# Mutating a two-helix minibinder against a CBS domain-containing protein

A tyrosine sat among the leucines and aspartates of the binding site, offering an aromatic ring for packing and a hydroxyl for hydrogen bonding. It belonged to the target, a CBS domain-containing protein from Micrococcales, which was paired with a 63-residue minibinder. All structures and binding effects described here were computed by a predictive model, and none was measured at the bench.

Target sequence: MAGRAAAVCPVGRATPTETARDPRAPRTEHSMHASDIAGPLVVVDRSTPALDAIRLIADQDLLGLVIAEHDGHPSAVVSSIDVTRYMLPGYLLDDLSLANTLGADGVEDLRLGMEGRTLGDLVDDDSVAVRRVLVVPADAGLVEVAARMVDAGTQVALVHDPSRDEPVFVTLPGLLDALVGRWDARS

Starting binder sequence: NKKKEFKLEKLMRDIKQLQKFIKKIIEKIAKSGNPSPEDIIILDRLKIQLIKTKKKYRKVAAQ

Here is the predicted structure of the unmutated complex.
Amino acid sequence: MAGRAAAVCPVGRATPTETARDPRAPRTEHSMHASDIAGPLVVVDRSTPALDAIRLIADQDLLGLVIAEHDGHPSAVVSSIDVTRYMLPGYLLDDLSLANTLGADGVEDLRLGMEGRTLGDLVDDDSVAVRRVLVVPADAGLVEVAARMVDAGTQVALVHDPSRDEPVFVTLPGLLDALVGRWDARS
Amino acid sequence: NKKKEFKLEKLMRDIKQLQKFIKKIIEKIAKSGNPSPEDIIILDRLKIQLIKTKKKYRKVAAQ
Repeated sequence: MAGRAAAVCPVGRATPTETARDPRAPRTEHSMHASDIAGPLVVVDRSTPALDAIRLIADQDLLGLVIAEHDGHPSAVVSSIDVTRYMLPGYLLDDLSLANTLGADGVEDLRLGMEGRTLGDLVDDDSVAVRRVLVVPADAGLVEVAARMVDAGTQVALVHDPSRDEPVFVTLPGLLDALVGRWDARS
Repeated sequence: NKKKEFKLEKLMRDIKQLQKFIKKIIEKIAKSGNPSPEDIIILDRLKIQLIKTKKKYRKVAAQ
């Protein structure tokens, strides 16, 4: 467990850090913000082949994809369930008893049906629920981020931080990990 | 428009897949001297889905 001596001192040097740096820092100064737990995520664009997007989800155990729709900026989120829904034929979803008839040939048919499709095609399909990426302030507290995620029905938030050149995100697992860490530290 | 054409293409692919599975199970039944009730039920369900999917295709094409 890496204790956070505040924010903060990757720039060493001037700061042998050693003991408490600011005696006015409250013992309850453990308020963490979105920027403290944010990190990079893979962002895909509309031209990404749908099969590559499926491979990415599988390889990294993702719950969804963050999509850059214009000029590289993240703007949309689609769930891994919705990608899966797009991959599956409507007749299977309409009668799940037919799923047992697909066999090995059915698996290849899924691949063939996705060939030549892009994430743009998927996002434009009315059957796919695409959400605008949730944006939270860099100084949003963990409870605010959690509440906004619940309200938006999303498991990822883009952190608005004008000081950064690269987008960073809070994920629901990362947020819950931080909450558990706070609870364990206070017990 | 392009969105309509994608919907029709996806539905036509579904129709072709259903036709392939129907042919395959008919061949399985024909080779069996005592076809299982399960296979007959599956064939019926595939035929129902083919009818529904063709209907969806026509509805989208008429938009």

That tyrosine, target Y91, was surrounded by binder D14, Q17 and L18 on helix 1 and Q49 on helix 2. Binder F21, I42 and L46 covered target L102, T101 and L98, respectively, while basic side chains on both helices paired with the target's aspartates. All mutations were in the binder, and each mutant was compared with the current lead, initially the starting design.

## Helix 1 beside target Y91 and D109

D14→T scored below the starting design. Midway along helix 1, the aspartate had rested against both P89 and Y91 of the target, whereas threonine kept only Y91. Binder Q49 also lost contact with target L98. Threonine branches close to the backbone and may have fitted this spot less well. The mutation was discarded.

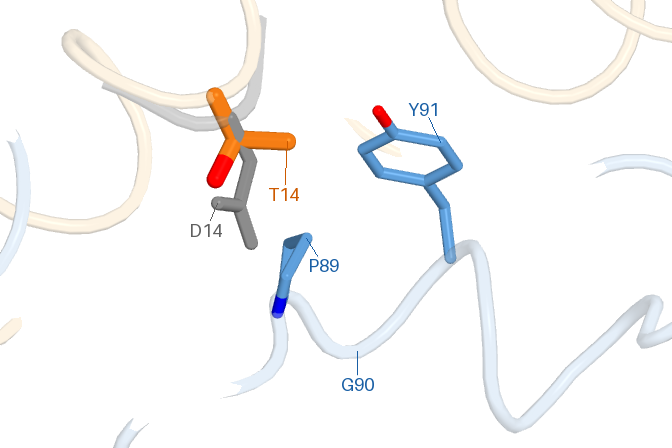
D14→T near target P89, G90 and Y91, with the old side chain in gray, the new one in orange and target residues in blue. Dashes in these pictures mark polar contacts in a single prediction; the description keeps to bonds found in a majority of the models.

K20→R, farther along helix 1, was predicted to be neutral. Lysine and arginine each formed a salt bridge with target D109, so the larger charged group apparently added nothing useful. K20 was retained.

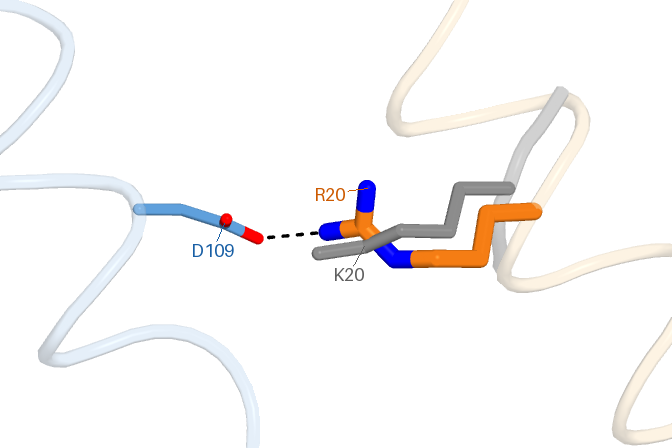
K20→R beside target D109.

## Helix 1 and the helix 2 face near target D94 and D95

The mutant F6→N/R13→L/Q17→Y/Q49→M underperformed in silico and was set aside. Binder N6 hydrogen-bonded to target D121, where phenylalanine had packed, and L13 only grazed target G113. Y17 lay against target D109 instead of Y91, while M49 stayed against target Y91 and D94 but left L98. The glutamines' hydrogen bonds to Y91 and D94 were gone, as were the salt bridges of binder E9, K10 and K52. These polar losses probably outweighed new packing by K10 and a bridge from binder K56 to target D94.

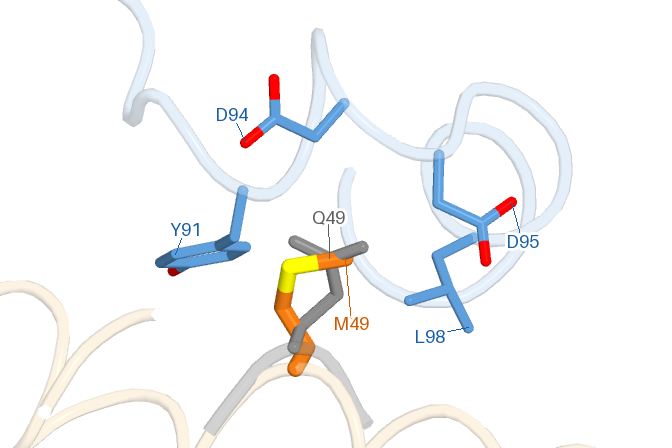
Q49→M with target Y91, D94, D95 and L98.

K2→R, at the start of helix 1, scored level with the current lead and was not adopted. Neither side chain held a stable contact with the target. Binder Q49 again lost target L98, which suggested that this contact mattered little.

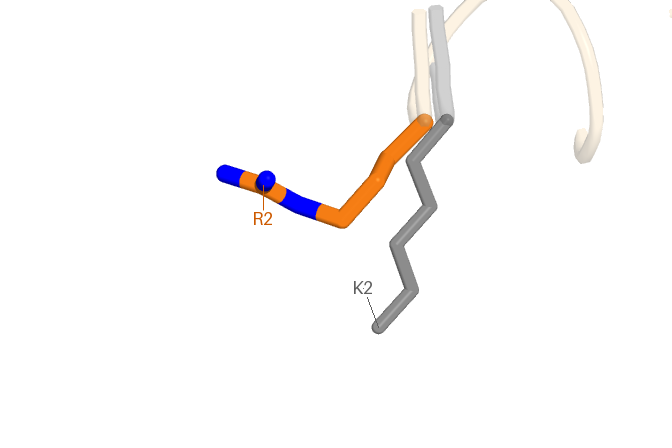
K2→R, with no target residue near enough to draw.

K10→F/D14→N/F21→Q/Q49→F was predicted to be strongly deleterious. The binder could not be placed reliably, leaving only the old contacts to interpret. K10 had bonded to the backbone of target Y86 and paired with D125, and Q49 had hydrogen-bonded to target D94. A phenylalanine side chain could fill neither role. The mutant also altered D14, beside target P89 and Y91, and put a polar residue where F21 had covered target L102. No single cause could be separated out.

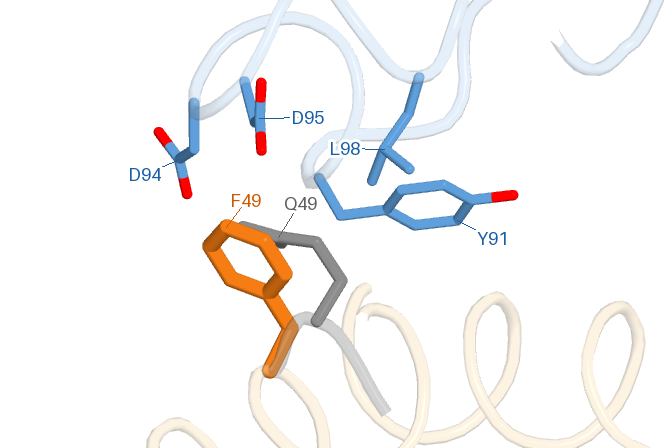
Q49→F with target Y91, D94, D95 and L98.

E9→Q/D14→M/R45→K/K52→H scored far below the current lead, with no dependable bound arrangement. Binder E9 and K52 had formed salt bridges with target R117 and D94, which glutamine and a mostly uncharged histidine would be unlikely to preserve. On helix 2, R45 had paired with target D95, hydrogen-bonded to S97 and leaned on L98. Lysine kept the charge but lacked arginine's broad hydrogen-bonding group. Any of these changes, or the replacement of D14, could have contributed.

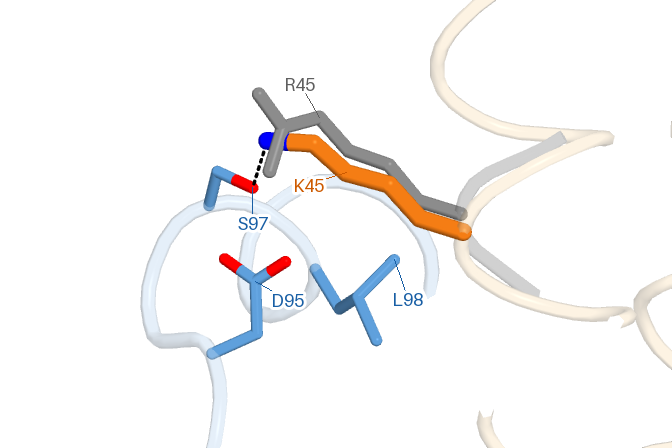
R45→K near target D95, S97 and L98.

F6→M/R13→E/K24→M/R45→L also underperformed by a wide margin in silico, and its position on the target was uncertain. Binder R13 had been close to the like charge of target R117, so glutamate might in principle have relieved a repulsion. However, the mutant also removed the charges that K24 and R45 had presented to target D105 and D95, and changed the residue against D121. Losing so much positive charge plausibly suited this acidic surface poorly. The starting design remained the current lead.

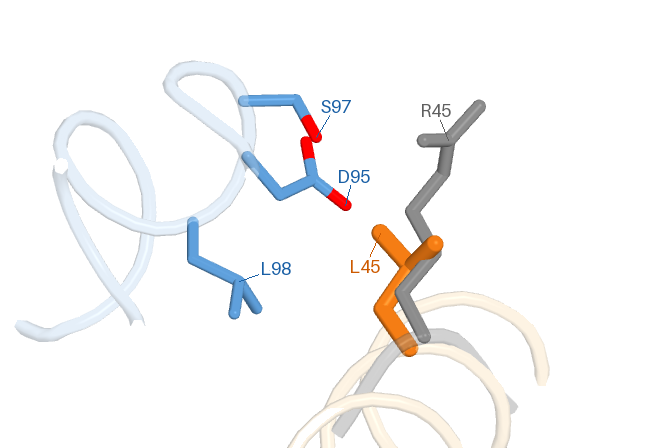
R45→L near target D95, S97 and L98.

## The patch at target R117 and D121, and the hydrophobic centre

F6→V scored above the starting design and became the current lead. Early in helix 1, phenylalanine had contacted target D121, while the smaller valine nestled against both R117 and D121. Nearby, binder K3 gained a hydrogen bond to the backbone of target D124, and K10 gained packing against target Y86 while giving up its bridge to D125. Binder Q49 lost target L98. A compact side chain may have let this end of the helix settle more comfortably.

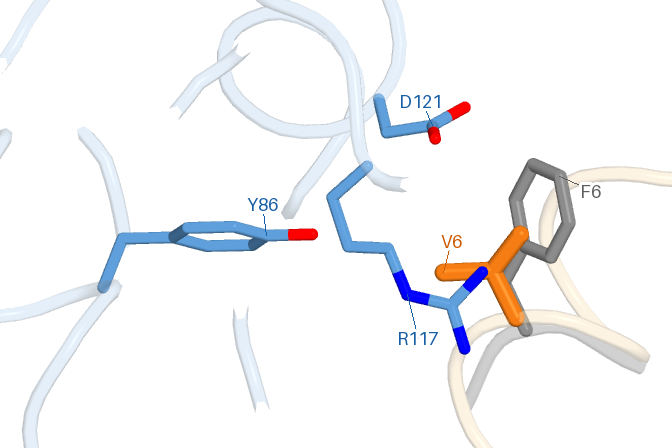
F6→V among target Y86, R117 and D121.

Added to that design, K2→R/E5→R/F21→L/I40→L was predicted to be beneficial, and the whole set was carried forward. Binder R2 formed a salt bridge with target D121, which lysine had only brushed. L21 lay against target Y91, whereas phenylalanine had faced L102. Positions 5 and 40 had no lasting target contact before or after, and binder K20 lost its bridge to target D109. The new bridge and the packing around Y91 were both plausible contributors, but neither was isolated here, and K2→R alone had been neutral in the starting design.

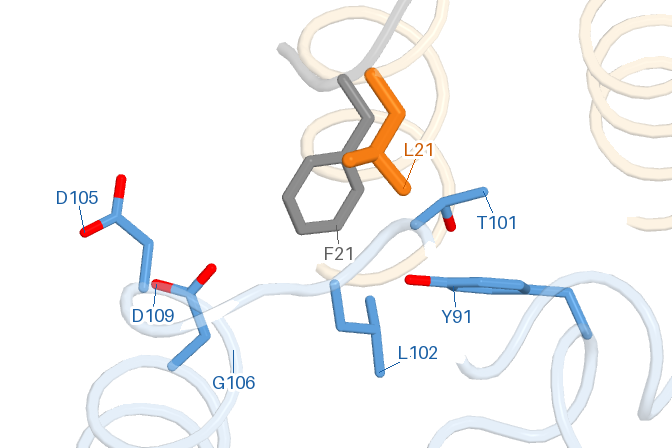
F21→L with target Y91, T101, L102, D105 and D109.

E9→A/L18→A/L46→N/K52→R scored far below this new lead and gave no trustworthy model of the complex. Binder L18 and L46, one on each helix, had supplied nonpolar surface to target Y91 and L98. Shortening one and making the other polar probably undermined the hydrophobic centre. Alanine at position 9 also removed the partner of target R117, and the effect of arginine at position 52, previously paired with target D94, could not be judged separately.

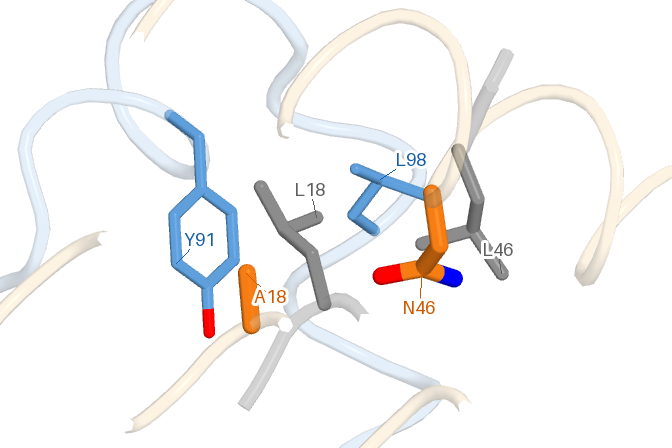
L46→N and L18→A with target Y91 and L98.

## The middle of helix 1, from target D109 to Y86

Q17→F made no appreciable difference in silico. In the current lead, the glutamine touched target Y91 and hydrogen-bonded to D109, whereas phenylalanine lay across target D105, G106 and D109. Binder R13 and K20 gained salt bridges to target D109 and D105, respectively, while D14 lost target P89. Gains and losses appeared to cancel, and Q17 stayed.

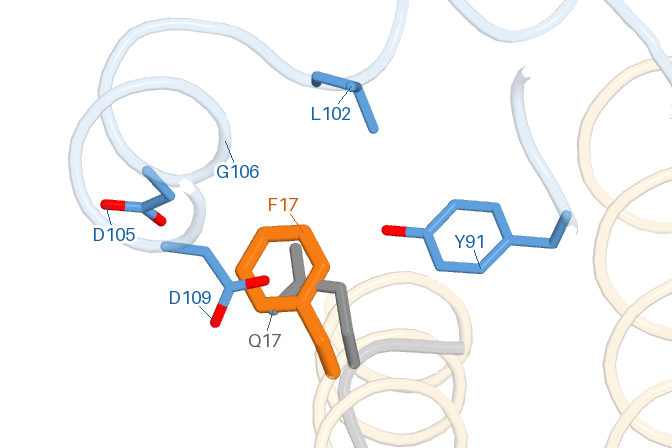
Q17→F with target Y91, L102, D105, G106 and D109.

For K3→N/K10→I/D14→L/T53→L, the predicted effect was strongly deleterious. Binder position 3 traded a salt bridge with target D126 for a hydrogen bond to the backbone of D124. I10 touched target Y86 and R117 but could not reproduce lysine's hydrogen bond to the Y86 backbone, and binder V6 and E9 both lost hold of R117. L14 kept the contacts with target P89 and Y91, and position 53 still only skimmed Y91. Nonpolar contact seemed a poor substitute for the polar links along helix 1, though the individual effects were unresolved.

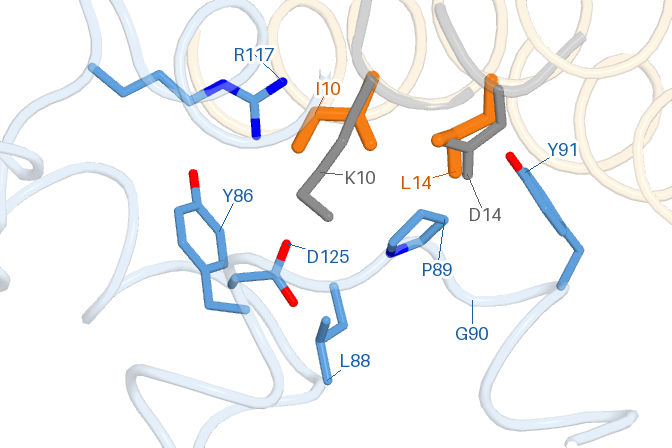
K10→I and D14→L near target Y86, P89, Y91, R117 and D125.

V6→E/K10→A/R13→K/D14→K underperformed severely in silico, and no reliable binding geometry emerged. Glutamate brought a negative charge to a position that had touched target D121, and alanine removed the side chain bonded to target Y86. In the current lead, binder R13 hydrogen-bonded to the backbone of target D109 and lay along L112 and G113, an arrangement that lysine might not have matched. The charge reversal at position 14 was a further possible cause.

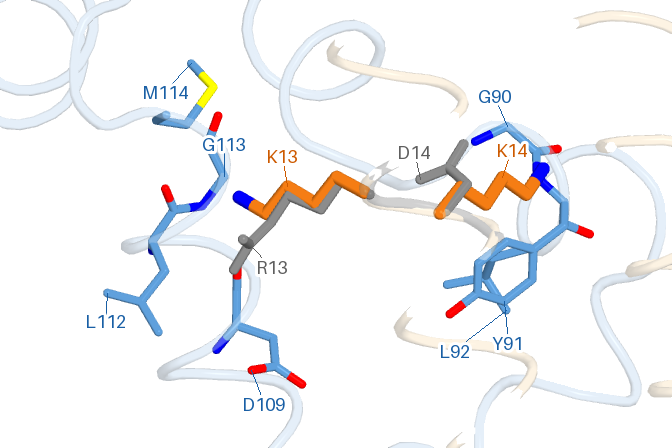
D14→K and R13→K, laid onto the earlier design's pose, with target G90, Y91, D109, L112 and G113.

## Outer positions, the centre and the rim near target D105

N1→S/K23→A/I41→D/K59→A was predicted to be neutral and was not kept. These positions, spread over the binder's N-terminal loop and both helices, made no persistent target contact in either form. That probably explained why even changes in charge were tolerated.

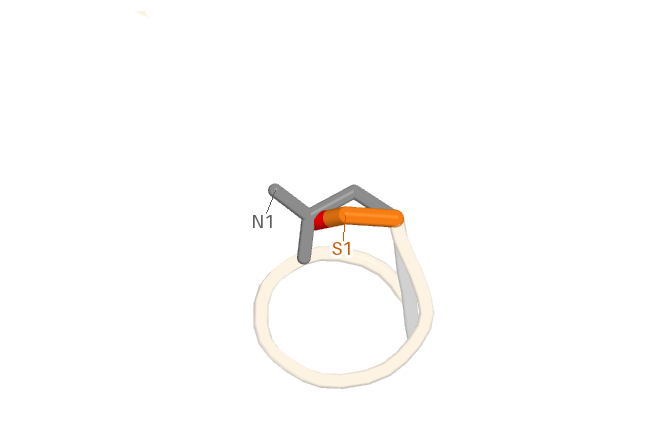
N1→S, with no target residue close enough to show.

D14→W/L18→F/L46→I/T53→L scored far below the current lead, and its placement was left unresolved. Binder D14 and L18 had both rested against target Y91, with T53 at its fringe, while L46 had met target L98. Larger side chains may have crowded the tyrosine, and isoleucine's different branching may have disturbed the fit against L98. No contacts were available to confirm either idea.

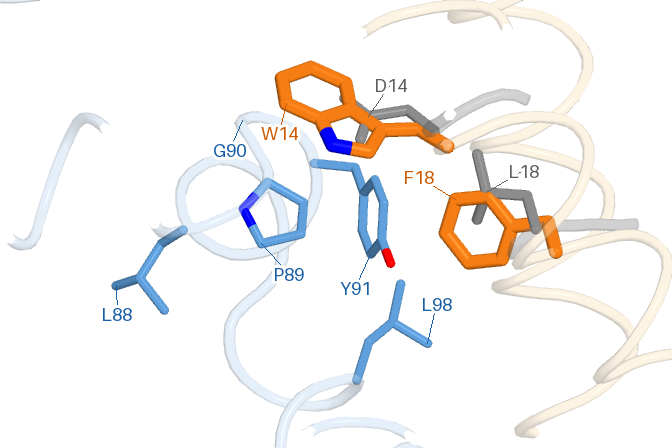
D14→W and L18→F near target L88, P89, G90, Y91 and L98.

With K24→S, the binder scored about the same as the current lead. Serine, late in helix 1, lost the salt bridge to target D105 and made no steady contact in its place. The bridge apparently contributed little, as is common for ion pairs at the edge of an interface, where water competes for both partners. K24 was retained.

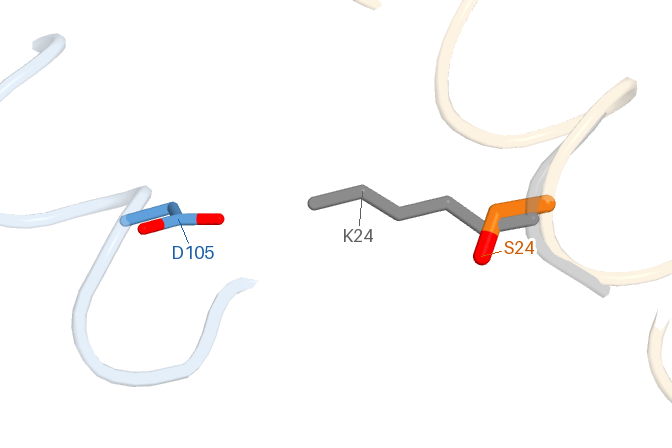
K24→S beside target D105.

On its own, N1→S was predicted to be neutral and was not adopted. Neither residue at the binder's N-terminus engaged the target. Binder R45 lost its hydrogen bond to target S97, a distant change that the contacts did not explain.

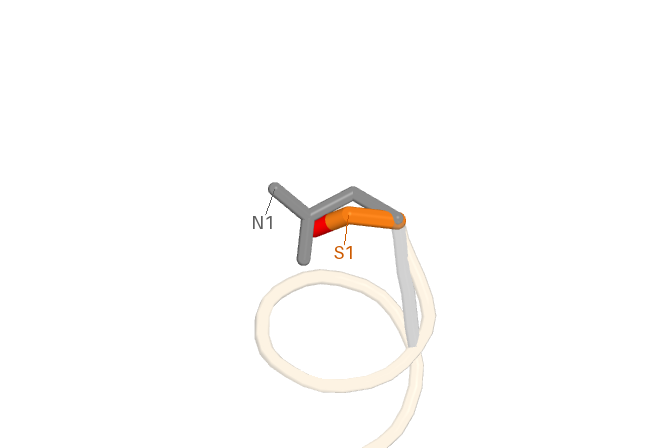
The single mutation N1→S, with no target residue in drawing range.

## The interface as a whole

The best design carried K2→R/E5→R/F6→V/F21→L/I40→L. It scored far above the starting design, and its interface was predicted with confidence.

Final binder sequence: NRKKRVKLEKLMRDIKQLQKLIKKIIEKIAKSGNPSPEDLIILDRLKIQLIKTKKKYRKVAAQ

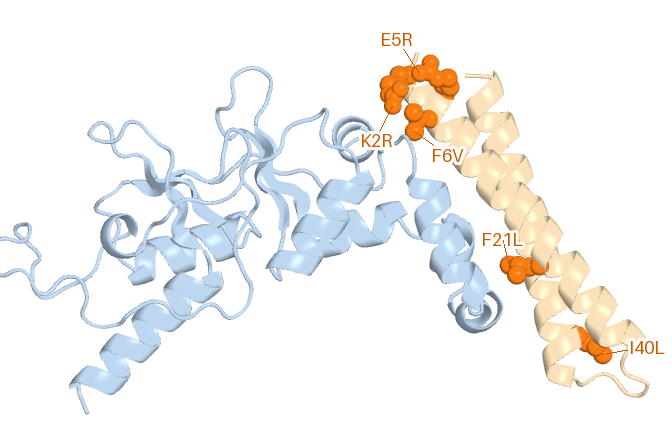
The final complex, with the target in pale blue, the binder in pale orange and side chains that differ from the start as orange spheres.

The predictions favored a centre of moderately sized side chains, with binder L18 and L21 against target Y91, L46 against L98 and I42 against T101. Binder D14 and Q49 completed the surroundings of Y91, with Q49 also hydrogen-bonding to target D94. Every mutant that replaced D14 scored lower, although only threonine was tested alone. Position 17 accepted either glutamine or phenylalanine. Near target R117 and D121, a compact valine at binder position 6 gave the only gain traceable to a single mutation.

Around that centre, the favored design matched a largely acidic surface with basic residues: binder R2 with target D121, K3 and K7 with D126, R45 with D95, and K52 with D94. Binder K10 and R13 donated hydrogen bonds to the target backbone, and acidic E9 paired with target R117. The salt bridges of binder K20 and K24 appeared dispensable, and positions 1, 23, 41 and 59 tolerated the substitutions tried.

The predictions disfavored combinations that stripped charge or hydrogen bonding from binder positions 9, 10, 45 and 49, made the leucines at 18 and 46 smaller or polar, or put bulky aromatics at 14 and 18 beside target Y91. Those cautions came from mutants with several changes, so they applied more firmly to each combination than to any one residue.